Substitutions in a minibinder against a DUF6265 domain

Target, a DUF6265 domain-containing protein from Sphingomonadaceae: MLLLFAAIASSSPGQVRDLSWLAGHWSECSSRGVTSETWTDARGGVMLGVSKAIRAGRTDWESMRIDTDAEGVALFASPKGQPSKRFRATSIAAGYAVFENTGHDFPQRVIYTRREDRLVGRIEGTINGEPRSIEWHYRAVALNDVCPVATP

Starting binder, 93 residues: DDDDDDDDNEIIEVEVNGKIVRQKRLSFRRVLKVLKKVGVEPDKFFLFVILQALSKYNSGKISLEEAIELLAGEIDDPEEAEEFRKYMREAMK

Folding the sequences together gives this model.
């Protein structure tokens, strides 16, 4: 009796530590403002995250975690401290992860793609049958890095 | 200019407070047209707010006036915000 089932188990979505590449401080600067996203490492089996978007006269933020519950690895997103929404991990690979909640308004998918010091955060979903998406193109930065001041 | 707008006039059925209500669909294209008319170019976060408002309104979770106020709240200039409200109400009649 060979343990071929162990190889099948390794094909599951994975563990929180398989997302260690997401850890760090990330920033997208533009003439309109800055969006940042910060993740702790995967030690202890949970990654804690925050995002913050600062633009003229406004600040928007969200707390998040990547954790494991009875149904597997998931992203829990809590805009401004509201009850979290669960996006289950449906794909986890080196530098690539997909989190889905098909019952959410928008977005239904959160996708992270990392290559070297660049991270793309993508949200997508369908609104009245039309696919829509938004991407943030982050660079790895020091904590609390400040965007260059644009000259008029 | 109006040739591509037939989908923007679509009537949809949504559940509001347990009742089926017929209402005009709010489209991304229409919102962008009105923003352009008032001279407002949305940044990426404003685009996110637009998509949230469309999803909530077109599913009956918020009223048209609530959607317009969410969008107008992203416009810093009070005069442009009031123009946006006016044009959106007119477009959705």
């Amino acid at each position: 009796m060979l343990l071929l089932f162990a190889a099948i188990a390794s094909s599951s979505p994975g563990q929180v530590r398989d997302l260690s590449w997401l850890a760090g401080h990330w920033s997208e600067c533009s003439s309109r403002g800055v969006t940042s996203e910060t993740w702790t490492d995967a030690r202890g089996g949970v990654m804690l995250g925050v995002s913050k978007a600062i633009r003229a006269g406004r600040t928007d933020w969200e707390s998040m975690r990547i954790d494991t519950d009875a149904e597997g690895v998931a992203l829990f997103a809590s805009p401004k401290g509201q009850p979290s929404k669960r996006f289950r991990a449906t794909s986890i690979a080196a530098g690539y992860a997909v989190f889905e909640n098909t019952g959410h308004d928008f977005p239904q998918r959160v996708i992270y793609t990392r290559r070297e010091d660049r991270l793309v955060g993508r949200i997508e979903g369908t609104i009245n049958g039309e696919p829509r998406s938004i991407e943030w193109h982050y660079r790895a930065v020091a904590l609390n890095d400040v965007c260059p001041v644009a000259t008029p | 200019d109006d040739d591509d707008d037939d989908d923007d006039n679509e009537i949809i059925e949504v559940e509001v407070n347990g009742k089926i209500v017929r209402q005009k669909r709010l489209s991304f294209r229409r919102v962008l047209k009105v923003l352009k008319k008032v001279g407002v170019e949305p940044d990426k976060f404003f685009l996110f707010v637009i998509l949230q408002a469309l999803s909530k309104y077109n599913s009956g979770k918020i009223s048209l006036e609530e959607a317009i106020e969410l969008l107008a709240g992203e416009i810093d200039d009070p005069e442009e915000a009031e123009e946006f409200r006016k044009y959106m109400r007119e477009a959705m009649k």

The site lay across several target strands and adjoining loops. The binder's third helix met a hydrophobic patch of target F106, I123, I127, I134 and W136, bordered by charged residues including E28, R32, R55, R58 and D105. All structures and effects on binding here were computed, not measured. Each variant was compared with the parent, the best design up to that point.

L47W, in the third helix, came out behind in the prediction. Tryptophan only grazed target I134, as leucine had, so the extra bulk added no packing. Binder N58 and K61 also lost their packing against target N128 and D105.

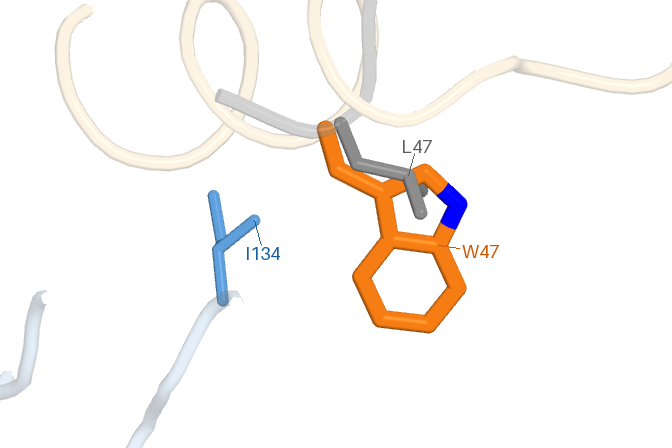
L47W beside target I134, with the old side chain gray, the new one orange and target residues blue. The close-ups each come from a single predicted structure, whose polar contacts are dashed; the description keeps to bonds found in a majority of the models.

F28Y, in the second helix, strengthened the modelled interaction and became the parent. Both rings lay against target R132. A hydroxyl may suit that polar neighbor, though the contacts showed no new bond to explain the gain.

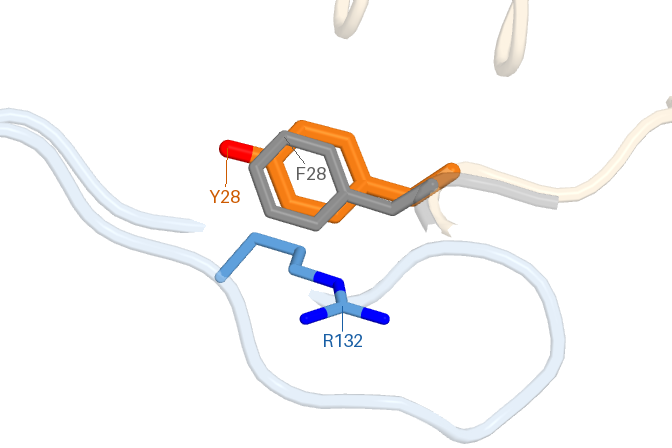
F28Y next to target R132.

R25A, Y28H and L51V together fell far behind in the prediction, with no reliable pose. In the parent, loop residue R25 had touched target N128, Y28 had met target R132, and L51 had nestled among target F106, I127, R132 and I134. Shrinking them all probably removed too much packing.

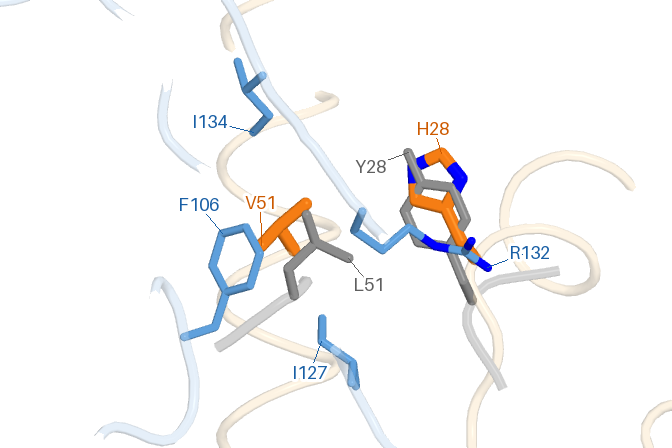
L51V and Y28H with target F106, I127, R132 and I134.

With K44L, F45E and D76H, the modelled interaction became much weaker and the binder's placement uncertain. The substitutions removed the charges behind salt bridges from K44 to target E28 and from D76 to target R58. They also put an acid where F45 had rested on target R55 and D60, possibly repelling the latter.

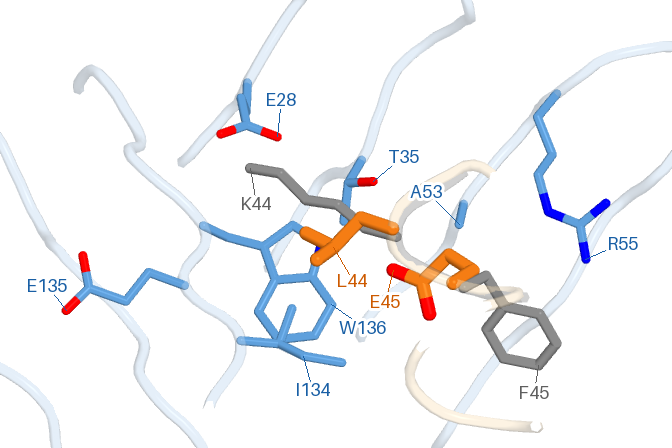
F45E and K44L, laid onto the parent's pose, near target E28, R55 and I134.

K44V alone also came out far behind, without a dependable predicted pose. This third-helix lysine had lain along target I134 and W136, paired with E28 and hydrogen-bonded to the backbone of E135. Short, uncharged valine offers neither the reach nor the amine, and leucine's lack of an amine may likewise have hurt the previous variant.

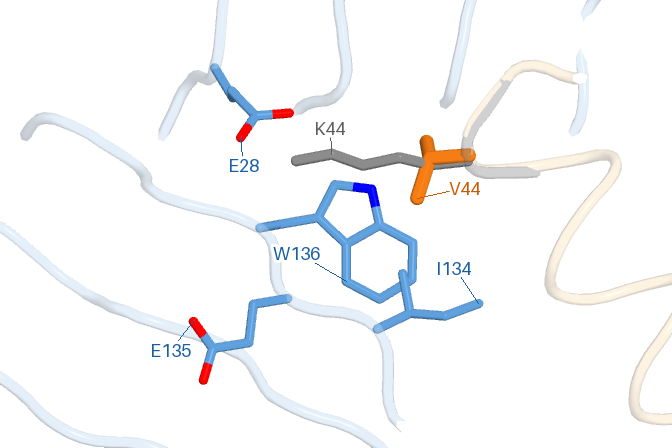
K44V, laid onto the parent's pose, with target E28, I134, E135 and W136.

D43S, K56L and E74F weakened the modelled interaction, and the binder settled differently. Gone were the salt bridges from D43 to target R55, K56 to target D105, and E74 to target R55 and R58. S43 made no lasting contact, L56 moved onto target I123, I134 and W136, and F74 met target H104. The charge pairs had probably helped orient the binder.

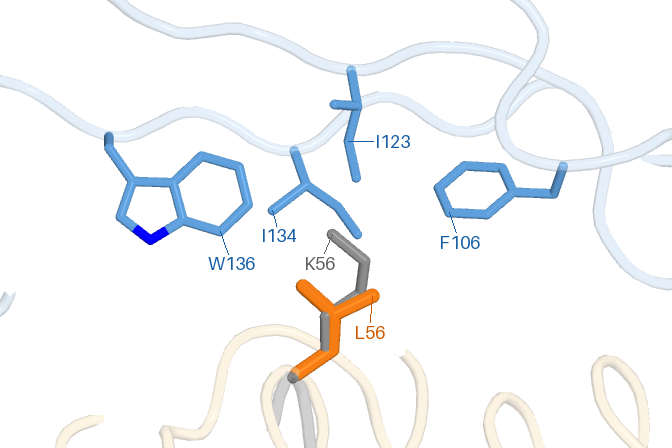
K56L, with the old binder laid onto the new pose, among target F106, I123, I134 and W136.

E41D left the prediction essentially unchanged, and the parent was kept. The shorter acid in this loop preserved both the salt bridge and the backbone hydrogen bond to target R32, so either length appeared to serve.

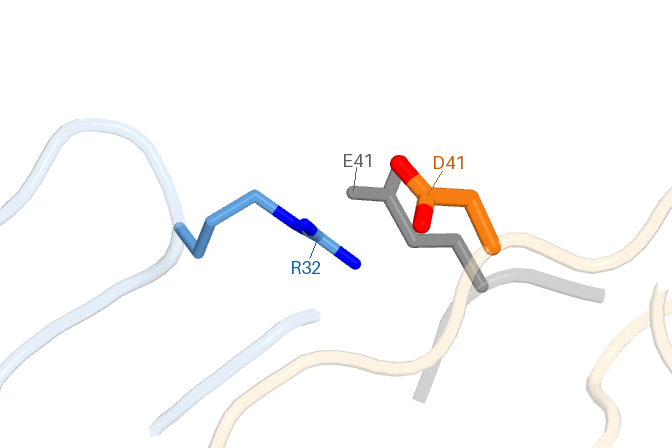
E41D beside target R32.

D6A, F45Q and F48L came out ahead in the prediction and were all carried forward. Position 6, in the first helix, had no persistent target contact either way. Q45 kept phenylalanine's contacts with target R55 and D60 and added A53, while L48 stayed on target F106 but lost I123. A neutral polar side chain may fit better between the charged residues, but no substitution was tested alone.

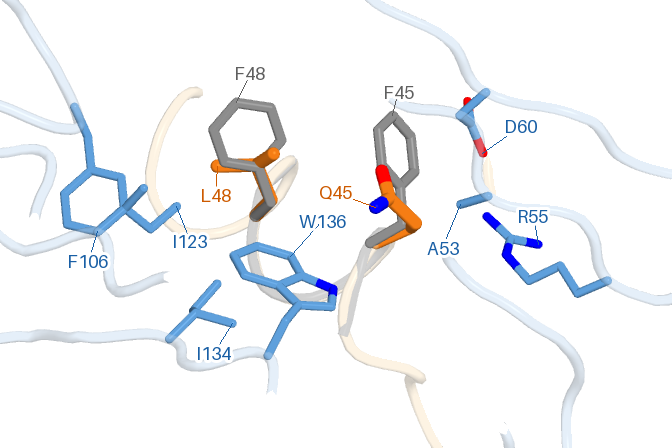
F45Q and F48L with target residues including A53, R55, D60, F106 and I123.

L51K, K61R and E74W made the modelled interaction far weaker, leaving no trustworthy pose. Lysine put a charge into the hydrophobic pocket L51 had filled, next to the positive target R132, and tryptophan could not replace the salt bridge from E74 to target R55. Either seemed a likelier cause than K61R, which retained the charge facing target D105.

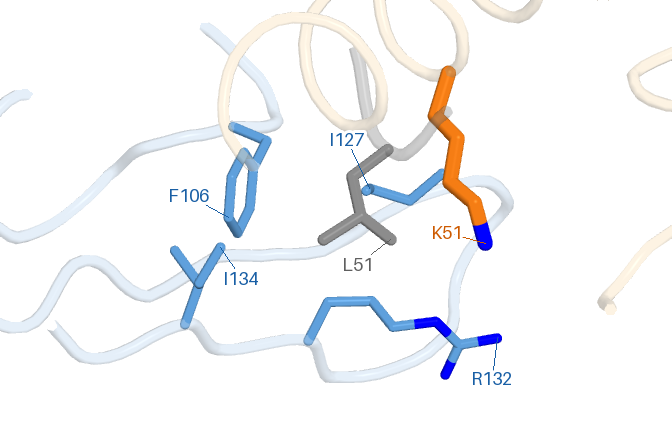
L51K amid target F106, I127, R132 and I134.

L54Y, N58K and S59E, all in the third helix, finished far behind in the prediction. Y54 still rested on target I127, and K58 formed a hydrogen bond to target N128. E59, however, brought an acid near the acidic target D105, a possible repulsion. Binder Q52 and S55 also lost their hydrogen bonds to the backbone of that target loop.

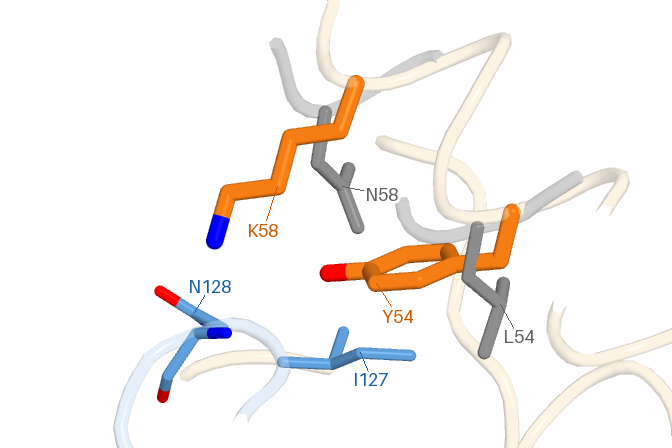
N58K and L54Y beside target I127 and N128.

For K33R, L54Q and N58H, the modelled interaction got weaker. Position 33 remained clear of the target. Q54 set a polar group against the hydrophobic target I127, perhaps a poorer match than leucine, and H58 only brushed target I127 and N128, where asparagine had packed against N128.

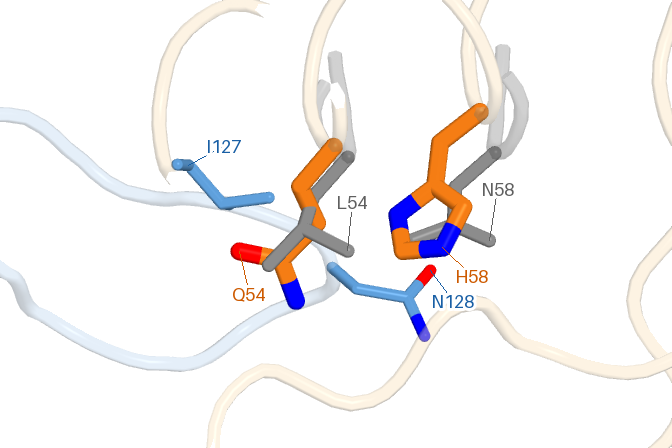
N58H and L54Q near target I127 and N128.

R25M made no real difference to the prediction and was not kept. Methionine leaned on target N128 as arginine had, suggesting that this contact did not need a charge.

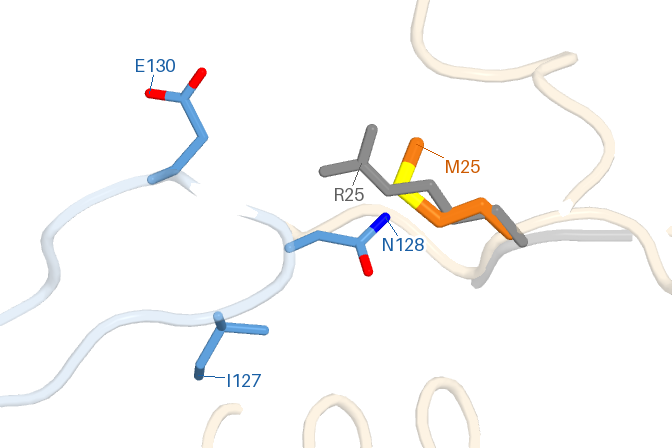
R25M with target I127, N128 and E130.

I12Y, L51F and S59Y came out level with the parent in the prediction and were set aside. The tyrosines, in the first strand and third helix, lost their predecessors' faint contacts with target N128 and D105. F51 reached the same target residues as leucine, so the pocket apparently had room for a larger hydrophobic group.

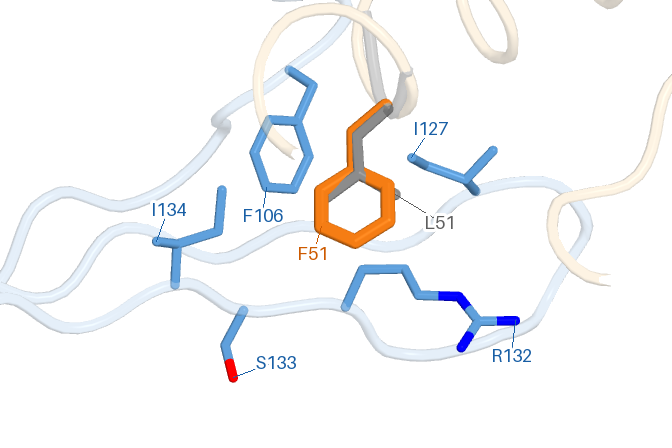
L51F among target F106, I127, R132, S133 and I134.

With L54I, the modelled interaction held steady and the parent stayed. Isoleucine, similar to leucine in size and hydrophobicity, maintained the packing on target I127.

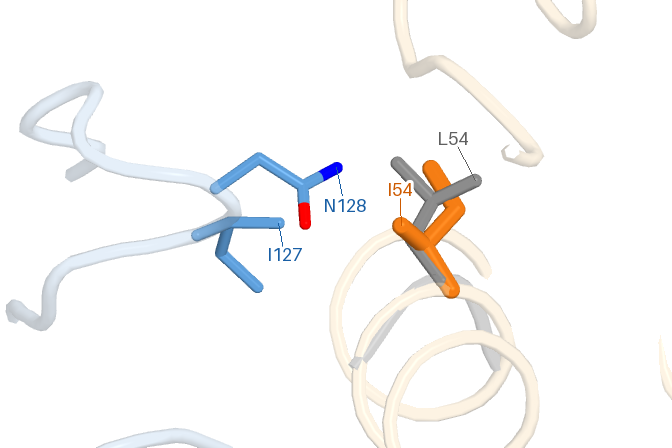
L54I next to target I127 and N128.

E41D, N58H and S59N moved ahead in the prediction, giving a new parent. D41 formed a salt bridge to target R32 that E41 had lacked in this background, and H58 packed against target N128. N59 hydrogen-bonded to target D105, which serine had scarcely reached. That bond was a plausible contributor, since E41D had been neutral alone and N58H had appeared in a weaker variant, but S59N was never isolated.

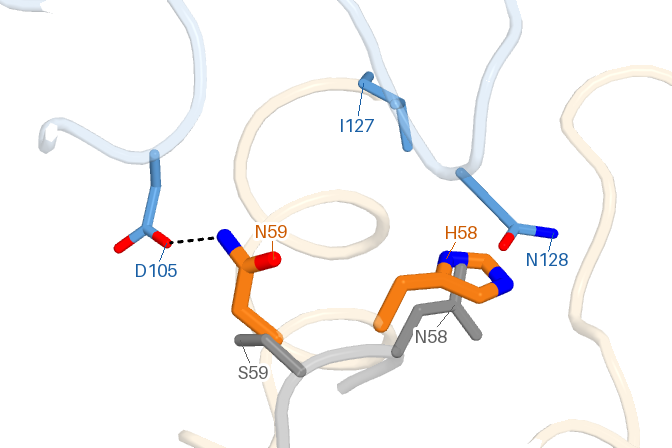
N58H and S59N with target D105, I127 and N128.

D43L, Q45N and E74A gave a weaker modelled interaction. L43 touched target R32 and R55 but could not form aspartate's salt bridge to R55. A74 kept a backbone hydrogen bond to target R58 while losing the salt bridges to R55 and R58, and the shorter N45 traded target A53 and R55 for D60. Stripping acids from this arginine-rich edge was the probable cost.

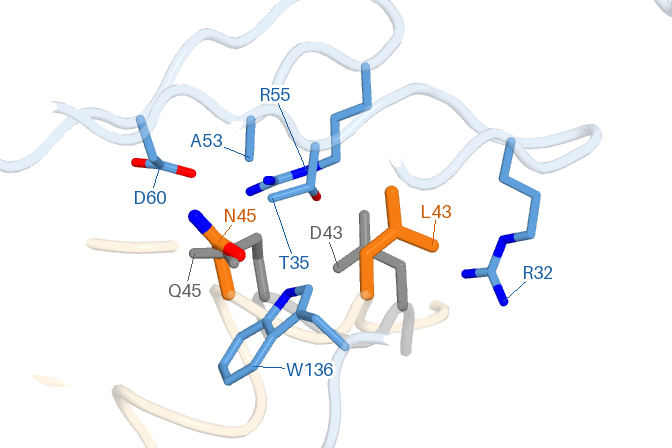
Q45N and D43L near target residues including R32, A53, R55 and D60.

Q45N, L51D and E74F came out behind in the prediction, in a different pose. D51 left the hydrophobic pocket to pair with target R32 and R55, while F74 took its place among target F106, I127, R132 and I134. N45 shifted onto target I123 and W136. The binder seemed to have moved so that its acid still faced arginines and a nonpolar group still filled the pocket.

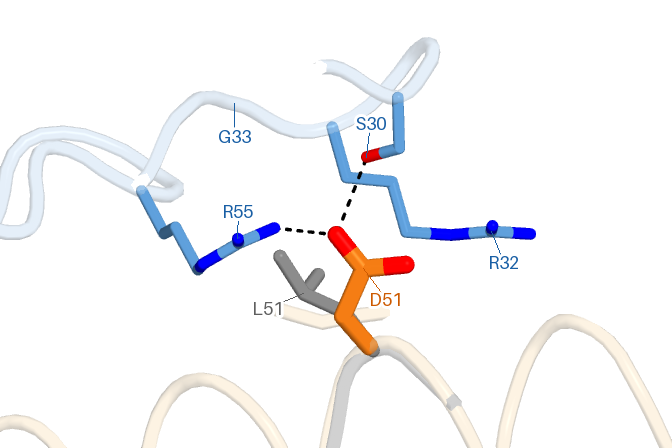
L51D, with the old binder laid onto the new pose, near target S30, R32, G33 and R55.

The best design overall carried D6A, F28Y, E41D, F45Q, F48L, N58H and S59N. It came out far ahead of the start, with a confidently predicted interface.

Final binder: DDDDDADDNEIIEVEVNGKIVRQKRLSYRRVLKVLKKVGVDPDKQFLLVILQALSKYHNGKISLEEAIELLAGEIDDPEEAEEFRKYMREAMK

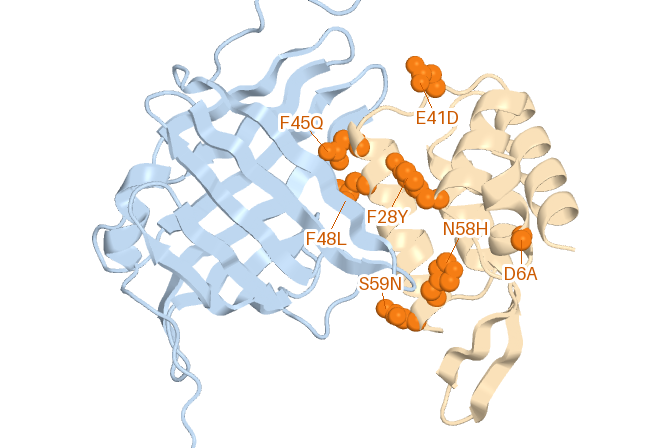
The final complex, with the target pale blue, the binder pale orange and side chains that differ from the start as orange spheres.

Against this target, the predictions favored a helix with a hydrophobic center and complementary charges around it. The clearest requirement was binder K44, spanning target I134 and W136 to reach E28. Leucine or phenylalanine at binder 51 filled the pocket by target F106 and I127, flanked by leucine at 48 and leucine or isoleucine at 54. Tyrosine was preferred to phenylalanine at binder 28, against target R132.

Mostly on the evidence of combined substitutions, the predictions also favored acids at binder 41, 43, 74 and 76 facing target R32, R55 and R58, and glutamine at 45. Near target D105, they favored asparagine at binder 59, with lysines retained at 56 and 61. They argued against replacing K44 with an aliphatic residue, placing tryptophan at 47, shrinking or charging 51, putting an acid at 59, or exchanging the peripheral acids for nonpolar side chains.